Mutating a nanobody against a DUF4031 domain-containing protein

The target was a DUF4031 domain-containing protein from Micrococcales: MTVYVDNAYIPAKVRSGSFVHDSRWCHMTADSTEELITFAVGLGLQPKYIQHRGTWKEHFDVTESKRRLAVTKGAVEVSYRDHVMAMAQRRTTDSGTKDKKSVEPQTPQ

The starting nanobody, numbered sequentially like the target, was: QVQLVETGGGLVQPGGSLKLSCAASGSTVSDYDMGWYRQAPGKQRELVATMFSKGFIYSEDSVKGRFTISRDNAKNTVYLQMNSLKPEDTAVYYCNAFNLWGRGPDYWGQGTQVTVSS

Folding the sequences together gives this model.
């Protein structure tokens, strides 16, 4: 069971009540959906915030502070470059059907 | 709506070269992660090479050193230069535009046939 967090540190503004805060966001993935959700719940993230569940793009967006907590709890740090390369490889194994998930455009079938 | 059209496929002898083109319309190729995939009959579609929007390039080990992905933003076109072709490179080659972390559908071309045969 392995959970990964990258170092993307993408700047974004996050609203908290009437205030807007500067934030930096990274991506968190795992070897399986179950591992990813279980780990995210342990960080205090709700399962409904998972992105692209069940697809090769499946991940959580995590703030810089949640990233640090994830590392403390055993997530493996990866560079952004290595993370995107790994995701590209996941797509190769994920695309075994003629039809993608029903919400995505497909190649000729 | 993005449309992708692949051209440049054909029949070539082992050791030969081909250059595939993927012309895009409806959006700018530099805003997307752009990939080349291939599918041989009875096999799963496999990644060949990807040019990520931030400029990183990934190539599968089986084609590394032989295939080169490139982009011409003025022509809104992505290329796959294929050298030292082998019979196992025979497949339909597809161009793909996607956003790795973002929302929205993937876009795929209709594919172009590459056949490497002696």

All structures and changes in binding described here came from prediction, not experiment.

Round 1 made the nanobody mutations F52R, Y58Q and F98Q. F52 had rested on target V84, Y58 on target M85 and Q89, and F98 on target W56. Predicted affinity fell sharply, and no reliable pose emerged. Replacing aromatic rings with flexible polar chains probably left greasy target surface uncovered.

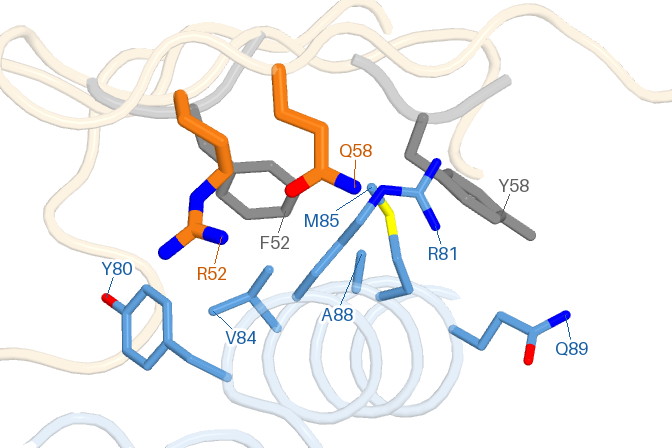
F52R and Y58Q, overlaid on the earlier pose near target V84, M85 and Q89, with old side chains gray, new ones orange and target residues blue. Each close-up shows one of several predicted models, with close polar atoms joined by dashes; the description keeps to bonds found in a majority of the models.

Round 2 tried F56I, W101Y and G102S on the starting design. F56 had touched target Y80 and R81, while the G102 backbone hydrogen-bonded to target H52 and K57. W101 had nestled among target H27, H59, Y80, H83, V84 and M87, hydrogen-bonding to Y80. Predicted affinity held about level, so the start remained the running best. In a shifted pose, I56 added target V84 and M85, while Y101 kept most of the pocket but lost H83 and the hydrogen bond. S102 kept only the H52 bond, and binder D106 lost its salt bridge to target R91. Gains and losses may have cancelled.

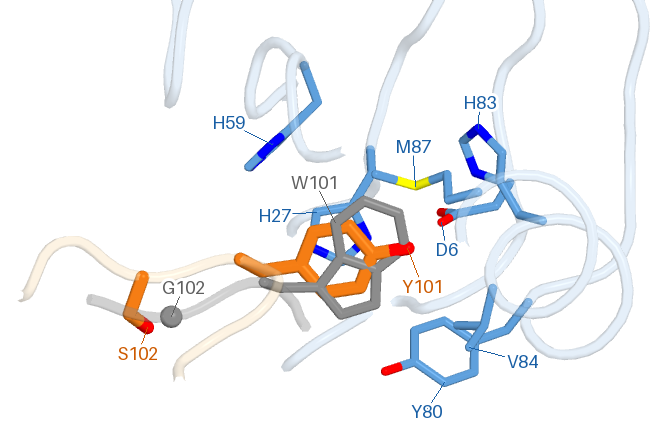
W101Y and G102S beside target H27, H59, Y80 and H83.

Round 3 combined F52V, Y58W and L100W. F52 had covered target V84, Y58 target M85 and Q89, and L100 target W56, V84 and M87. Predicted affinity fell. The pose moved, and although W100 also reached target A88, W58 kept only M85 and V52 merely grazed target Y80 and V84. Valine may have been too short to replace the ring.

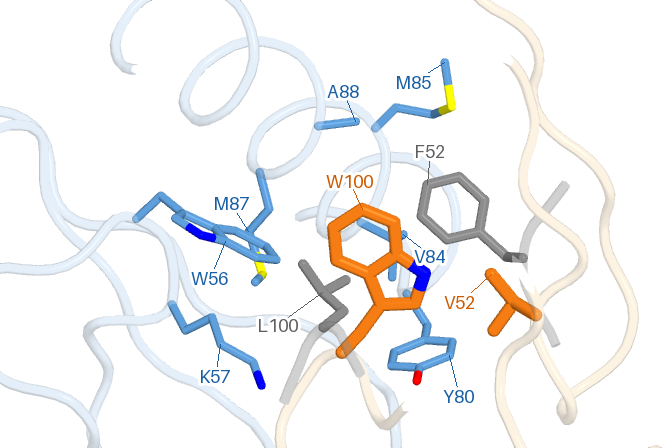
L100W and F52V near target W56, V84, M87 and A88.

Round 4 introduced K54R and F56Y in CDR2, where both old residues had leaned on target Y80 and F56 also on target R81. Predicted affinity rose, making this the running best. With the pose adjusted, both positions kept their contacts, R54 hydrogen-bonded to the backbone of target A8, and Y56 added target M85. Arginine's far-reaching hydrogen-bond donors or the broader packing could have helped.

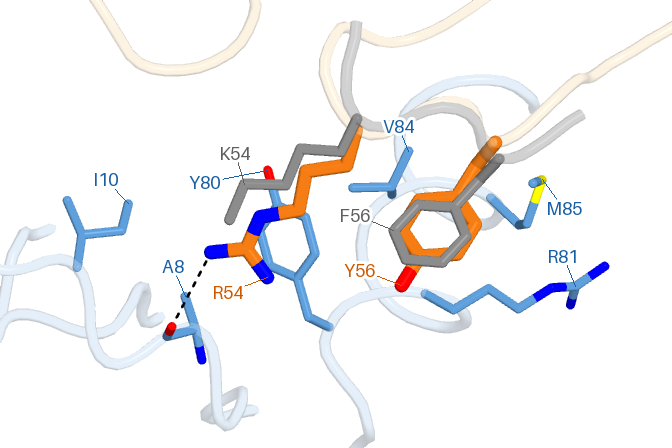
F56Y and K54R with target A8, Y80, R81 and M85.

Round 5 added F52Y and N99Q. F52 by then lay against target V84 and A88, and the N99 backbone bonded to target K57. The pair raised predicted affinity and was carried forward. Both new residues kept the same contacts, so these did not explain the gain. Subtle repositioning may have, since binder S53 now hydrogen-bonded to target Y80 and binder L100 reached target K57.

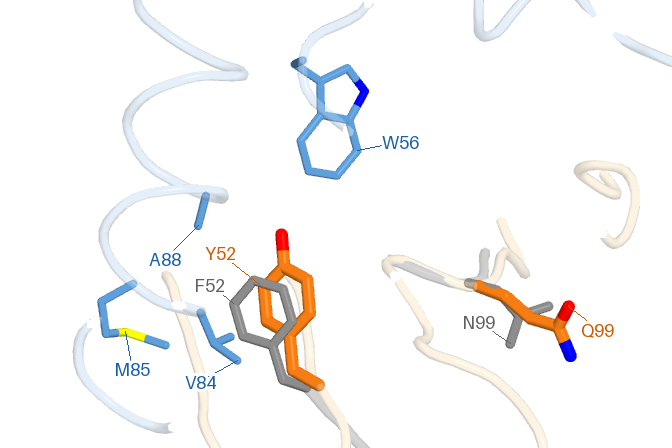
F52Y and N99Q near target W56, V84 and A88.

Round 6 brought R54N, I57L and Y58W. R54 had engaged target A8 and Y80, and I57 had brushed target M85. Y58 had lain along target A88, Q89 and T92, hydrogen-bonding to the latter two. Predicted affinity rose, and all three mutations joined the running best. N54 touched target Y80 and V84, L57 made no lasting contact, and W58 kept only T92. Binder S53 and Y56 let go of target Y80, but target R91 gained hydrogen bonds from binder T50 and Y52, and packed against L47 instead of Y37. Better accommodation of this arginine plausibly outweighed the losses, though no single mutation could be credited.

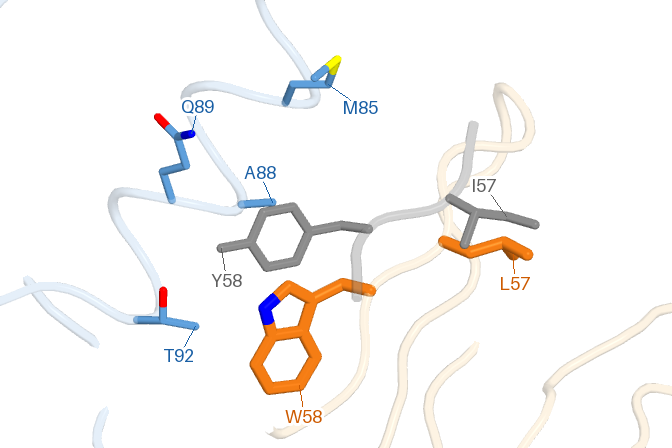
Y58W and I57L alongside target M85, A88, Q89 and T92.

Round 7 tested S53R and R103F. S53 had no persistent partner, whereas R103 lay against target Q51 and hydrogen-bonded to it. There was a steep fall in predicted affinity, leaving the round 6 design as the running best. R53 found no partner either, and F103 touched Q51 without the bond, which a phenyl ring cannot supply. That loss may have contributed.

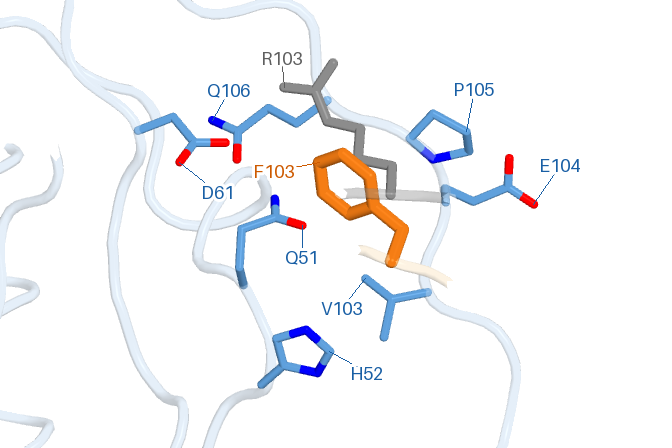
R103F near target Q51, H52 and D61.

Round 8 made L100H and W101H in CDR3. L100 had contacted target W56, K57, V84 and M87. W101 had filled the pocket of target H27, T29, H59, Y80, H83 and M87, hydrogen-bonding to H59 and Y80. Predicted affinity dropped far below the running best. The nanobody took a different pose, with H100 on target V14 and H101 on target Y49. Histidine was probably too polar to replace these hydrophobic anchors.

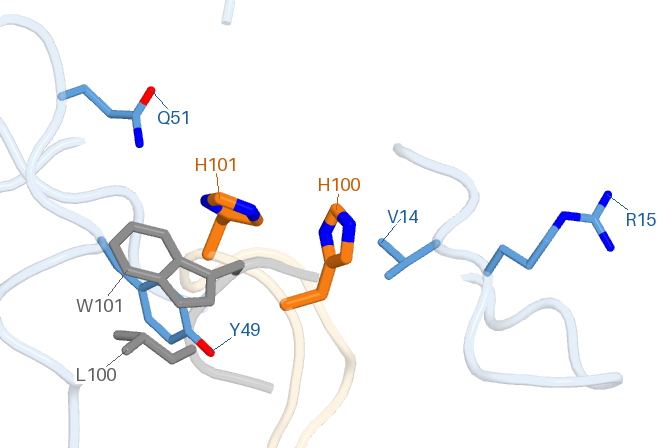
W101H and L100H near target V14 and Y49, with the old binder overlaid on the new pose.

Round 9 applied Y52W, Q99N and G102L. Y52 had covered target V84 and A88 and bonded to target R91, Q99 had skimmed target K57, and the G102 backbone had bonded to target H52. Predicted affinity plunged, and the complex could not be placed with confidence. Asparagine had served at 99 before, so crowding by tryptophan or leucine seemed the likelier cause.

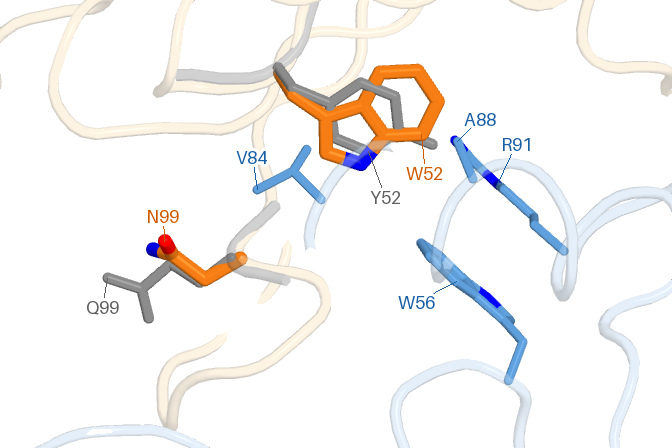
Y52W and Q99N, overlaid on the earlier pose near target W56, V84 and R91.

Round 10 paired Y52F, at the tyrosine contacting target V84, A88 and R91, with Q99L, at the glutamine grazing target K57. Predicted affinity fell a long way. In the shifted pose, L99 made a backbone bond to K57, but F52 kept only V84, and binder Y37 and T50 also lost their bonds to R91. Phenylalanine had sufficed at the start, but the rearranged interface may have come to depend on the tyrosine hydroxyl.

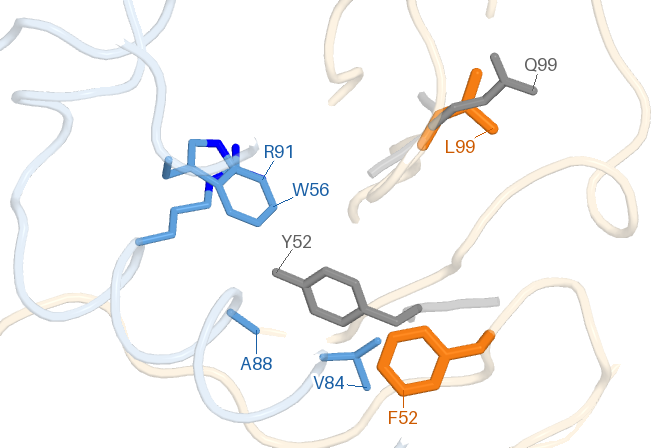
Y52F and Q99L beside target W56, V84, A88 and R91.

Round 11 tried Y52T and Y56R. Both tyrosines had rested on target V84 and A88, with Y52 also bonding to target R91 and Y56 covering target M85. The mutations sharply lowered predicted affinity and gave no dependable pose. Threonine probably lacked the reach, and arginine put charge against a hydrophobic helix face.

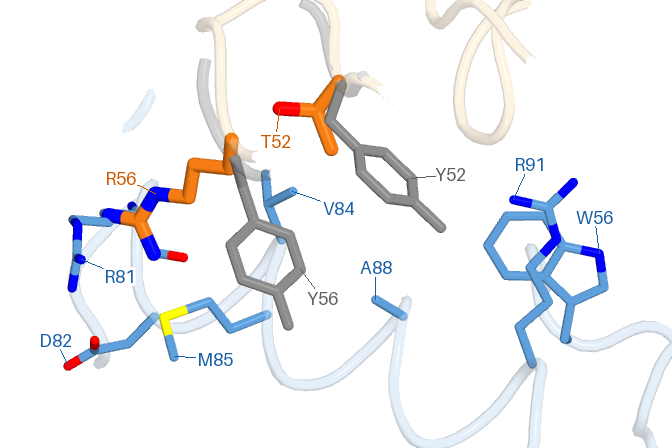
Y52T and Y56R, overlaid on the earlier pose along target V84, M85, A88 and R91.

Round 12 combined W101R, G102Y and D106V. W101 had occupied the pocket around target H27 and Y80, G102 had bonded to target H52, and D106 had only brushed target K57. Predicted affinity fell heavily, with the pose left uncertain. Burying a charge and adding a ring at the neighbouring glycine could each have disrupted the loop.

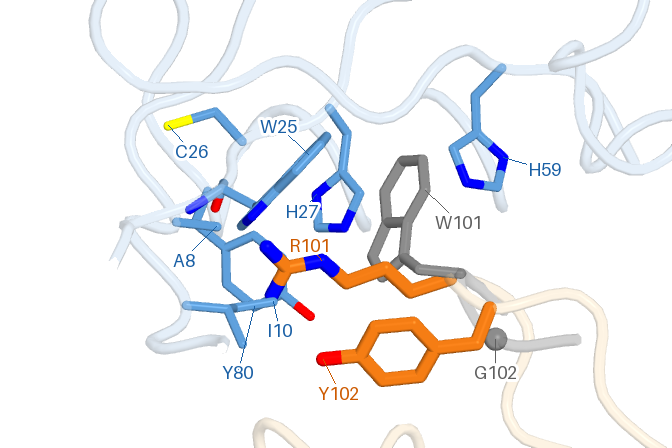
W101R and G102Y, overlaid on the earlier pose near target H27, H59 and Y80.

Round 13 made T50Y and R103G, at residues that had hydrogen-bonded to target R91 and Q51, respectively. A large fall in predicted affinity followed, without a trustworthy pose. Tyrosine may have crowded R91, while glycine left no side chain to meet Q51.

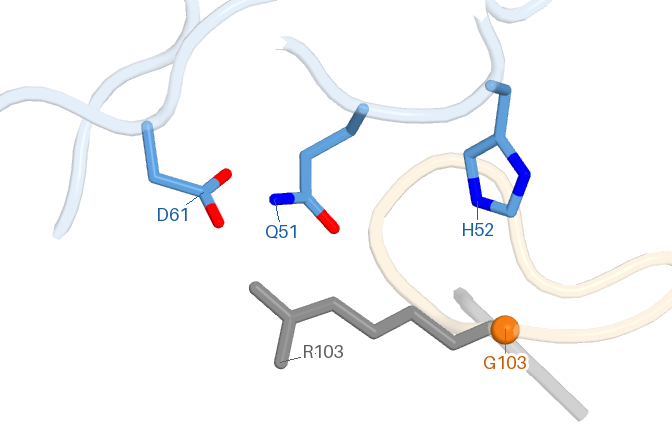
R103G beside target Q51, H52 and D61.

Round 14 introduced W58K and W101A. W58 had leaned on target T92, and W101 had sat in the histidine-lined pocket. Predicted affinity tumbled, and no convincing complex formed in the model. Alanine would leave that pocket largely empty, although the lysine may also have cost something.

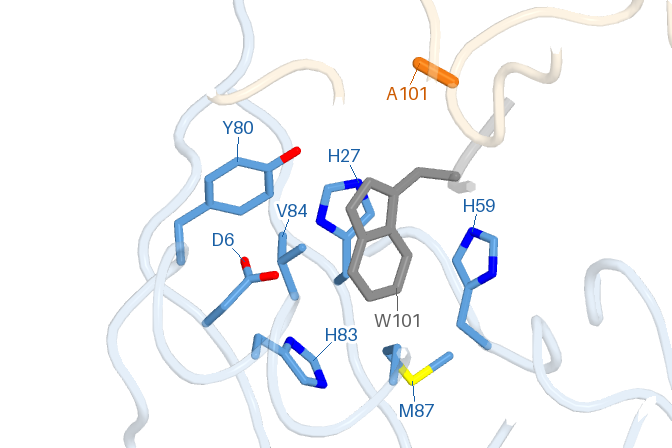
W101A, overlaid on the earlier pose among target H27, H59, Y80 and H83.

Round 15 tested N54R and L100F. N54 had touched target Y80 and V84, and L100 had fitted among target W56, K57, V84 and M87. Predicted affinity dropped steeply, with no settled pose. Arginine had been acceptable at 54 before CDR2 changed further, so either it no longer fitted or a rigid ring suited the leucine's niche poorly.

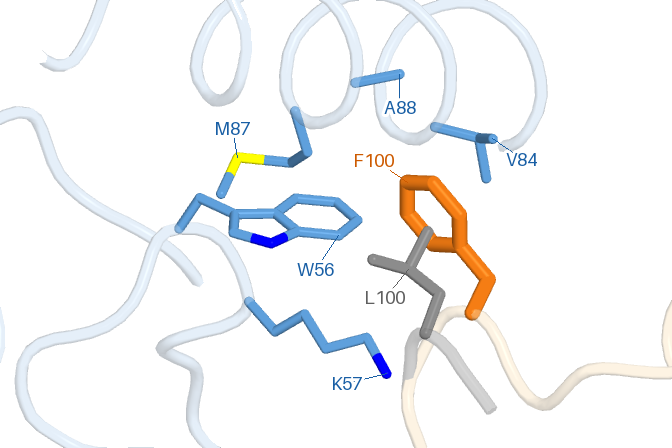
L100F among target W56, K57, V84 and M87.

Round 16 paired F98H with G102S. F98 had lain against target W56 and R91, and G102 had made its backbone bond to target H52. Predicted affinity fell greatly, and the pose was unresolved. Serine had been tolerated in round 2, in a different background, which tentatively pointed to the smaller, more polar ring at 98.

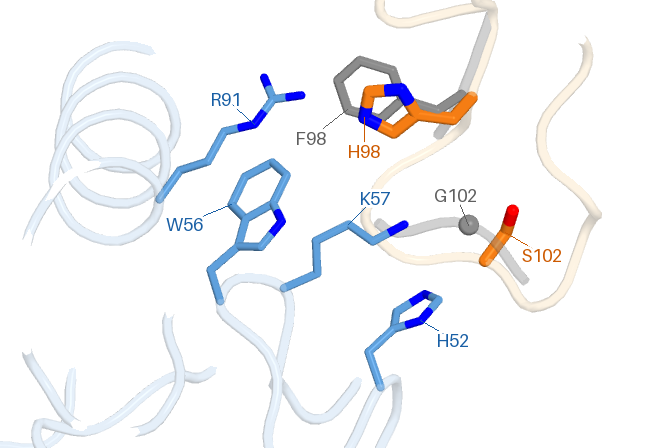
F98H and G102S, overlaid on the earlier pose near target H52, W56 and R91.

Round 17 applied W101S and R103Q, at the tryptophan enclosed by target H27, H59 and Y80 and the arginine bonded to target Q51. The result was a deep fall in predicted affinity and no credible pose. Glutamine can still hydrogen-bond, but serine could hardly fill the pocket, making it the stronger suspect.

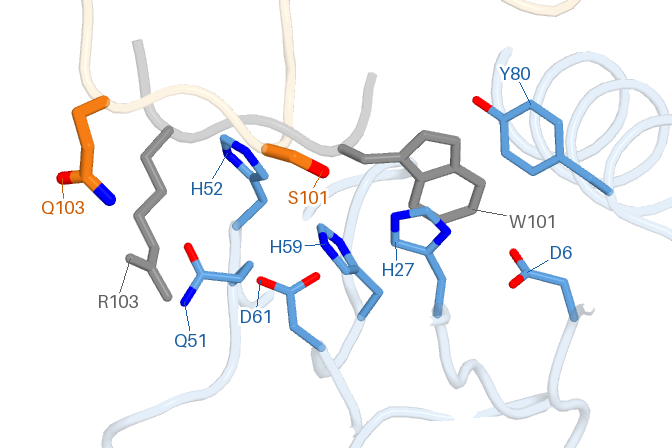
W101S and R103Q, overlaid on the earlier pose near target H27, Q51, H59 and Y80.

Round 18 tried F98W and Q99Y. F98 had contacted target W56 and R91, while Q99 had just reached target K57. Predicted affinity sank far below the running best, with no reliable placement. Larger neighbouring side chains may have overfilled the space or distorted CDR3.

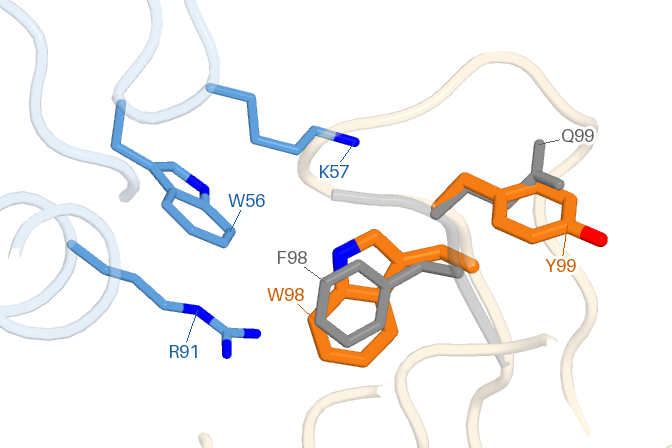
F98W and Q99Y, overlaid on the earlier pose beside target W56, K57 and R91.

Round 19 made Y56I and F98Y. Y56 had covered target V84, M85 and A88, and F98 target W56 and R91. Predicted affinity fell sharply, and the pose was again uncertain. Isoleucine had been tolerated in round 2, so either the rearranged interface needed a ring at 56 or the added hydroxyl at 98 fitted badly.

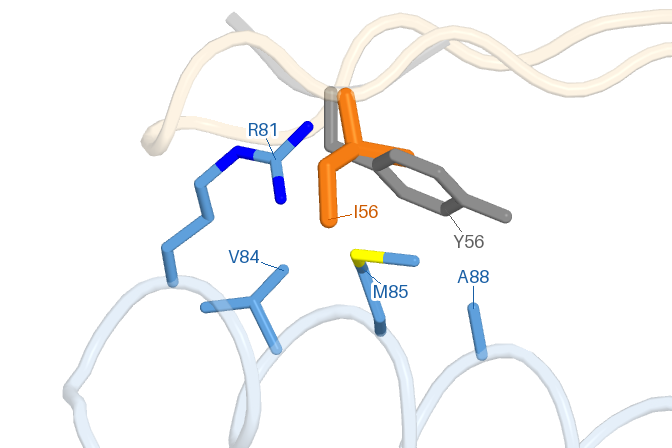
Y56I, overlaid on the earlier pose against target V84, M85 and A88.

The best design overall was that of round 6, which differed from the start by F52Y, K54N, F56Y, I57L, Y58W and N99Q. Its predicted affinity was far higher than the start's, and its interface was modelled with confidence.

Its sequence was: QVQLVETGGGLVQPGGSLKLSCAASGSTVSDYDMGWYRQAPGKQRELVATMYSNGYLWSEDSVKGRFTISRDNAKNTVYLQMNSLKPEDTAVYYCNAFQLWGRGPDYWGQGTQVTVSS

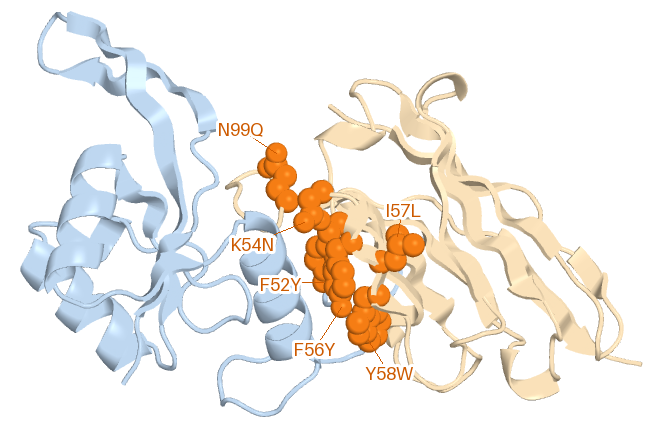
The whole final complex, with the target pale blue, the binder pale orange and side chains that differ from the start as orange spheres.

Against this target, the predictions favored a large aromatic at binder 101 for the pocket around target H27, H59, Y80 and H83. Tryptophan was retained, and only tyrosine appeared in a variant that held level. Beside it they favored leucine at 100 and phenylalanine at 98 against target W56, a small residue at 102 near target H52, and arginine at 103 to bond with target Q51. Along the target helix from V84 to T92, they favored binder Y52, Y56 and W58 for packing, with Y37, T50 and Y52 offering hydroxyls to target R91.

The predictions disfavored small or charged replacements for the aromatic anchors, extra bulk at binder 50, 98, 100 or 102, and loss of the hydrogen bonds to target R91 and Q51. Because mutations always came in groups, each single-position preference remained an inference.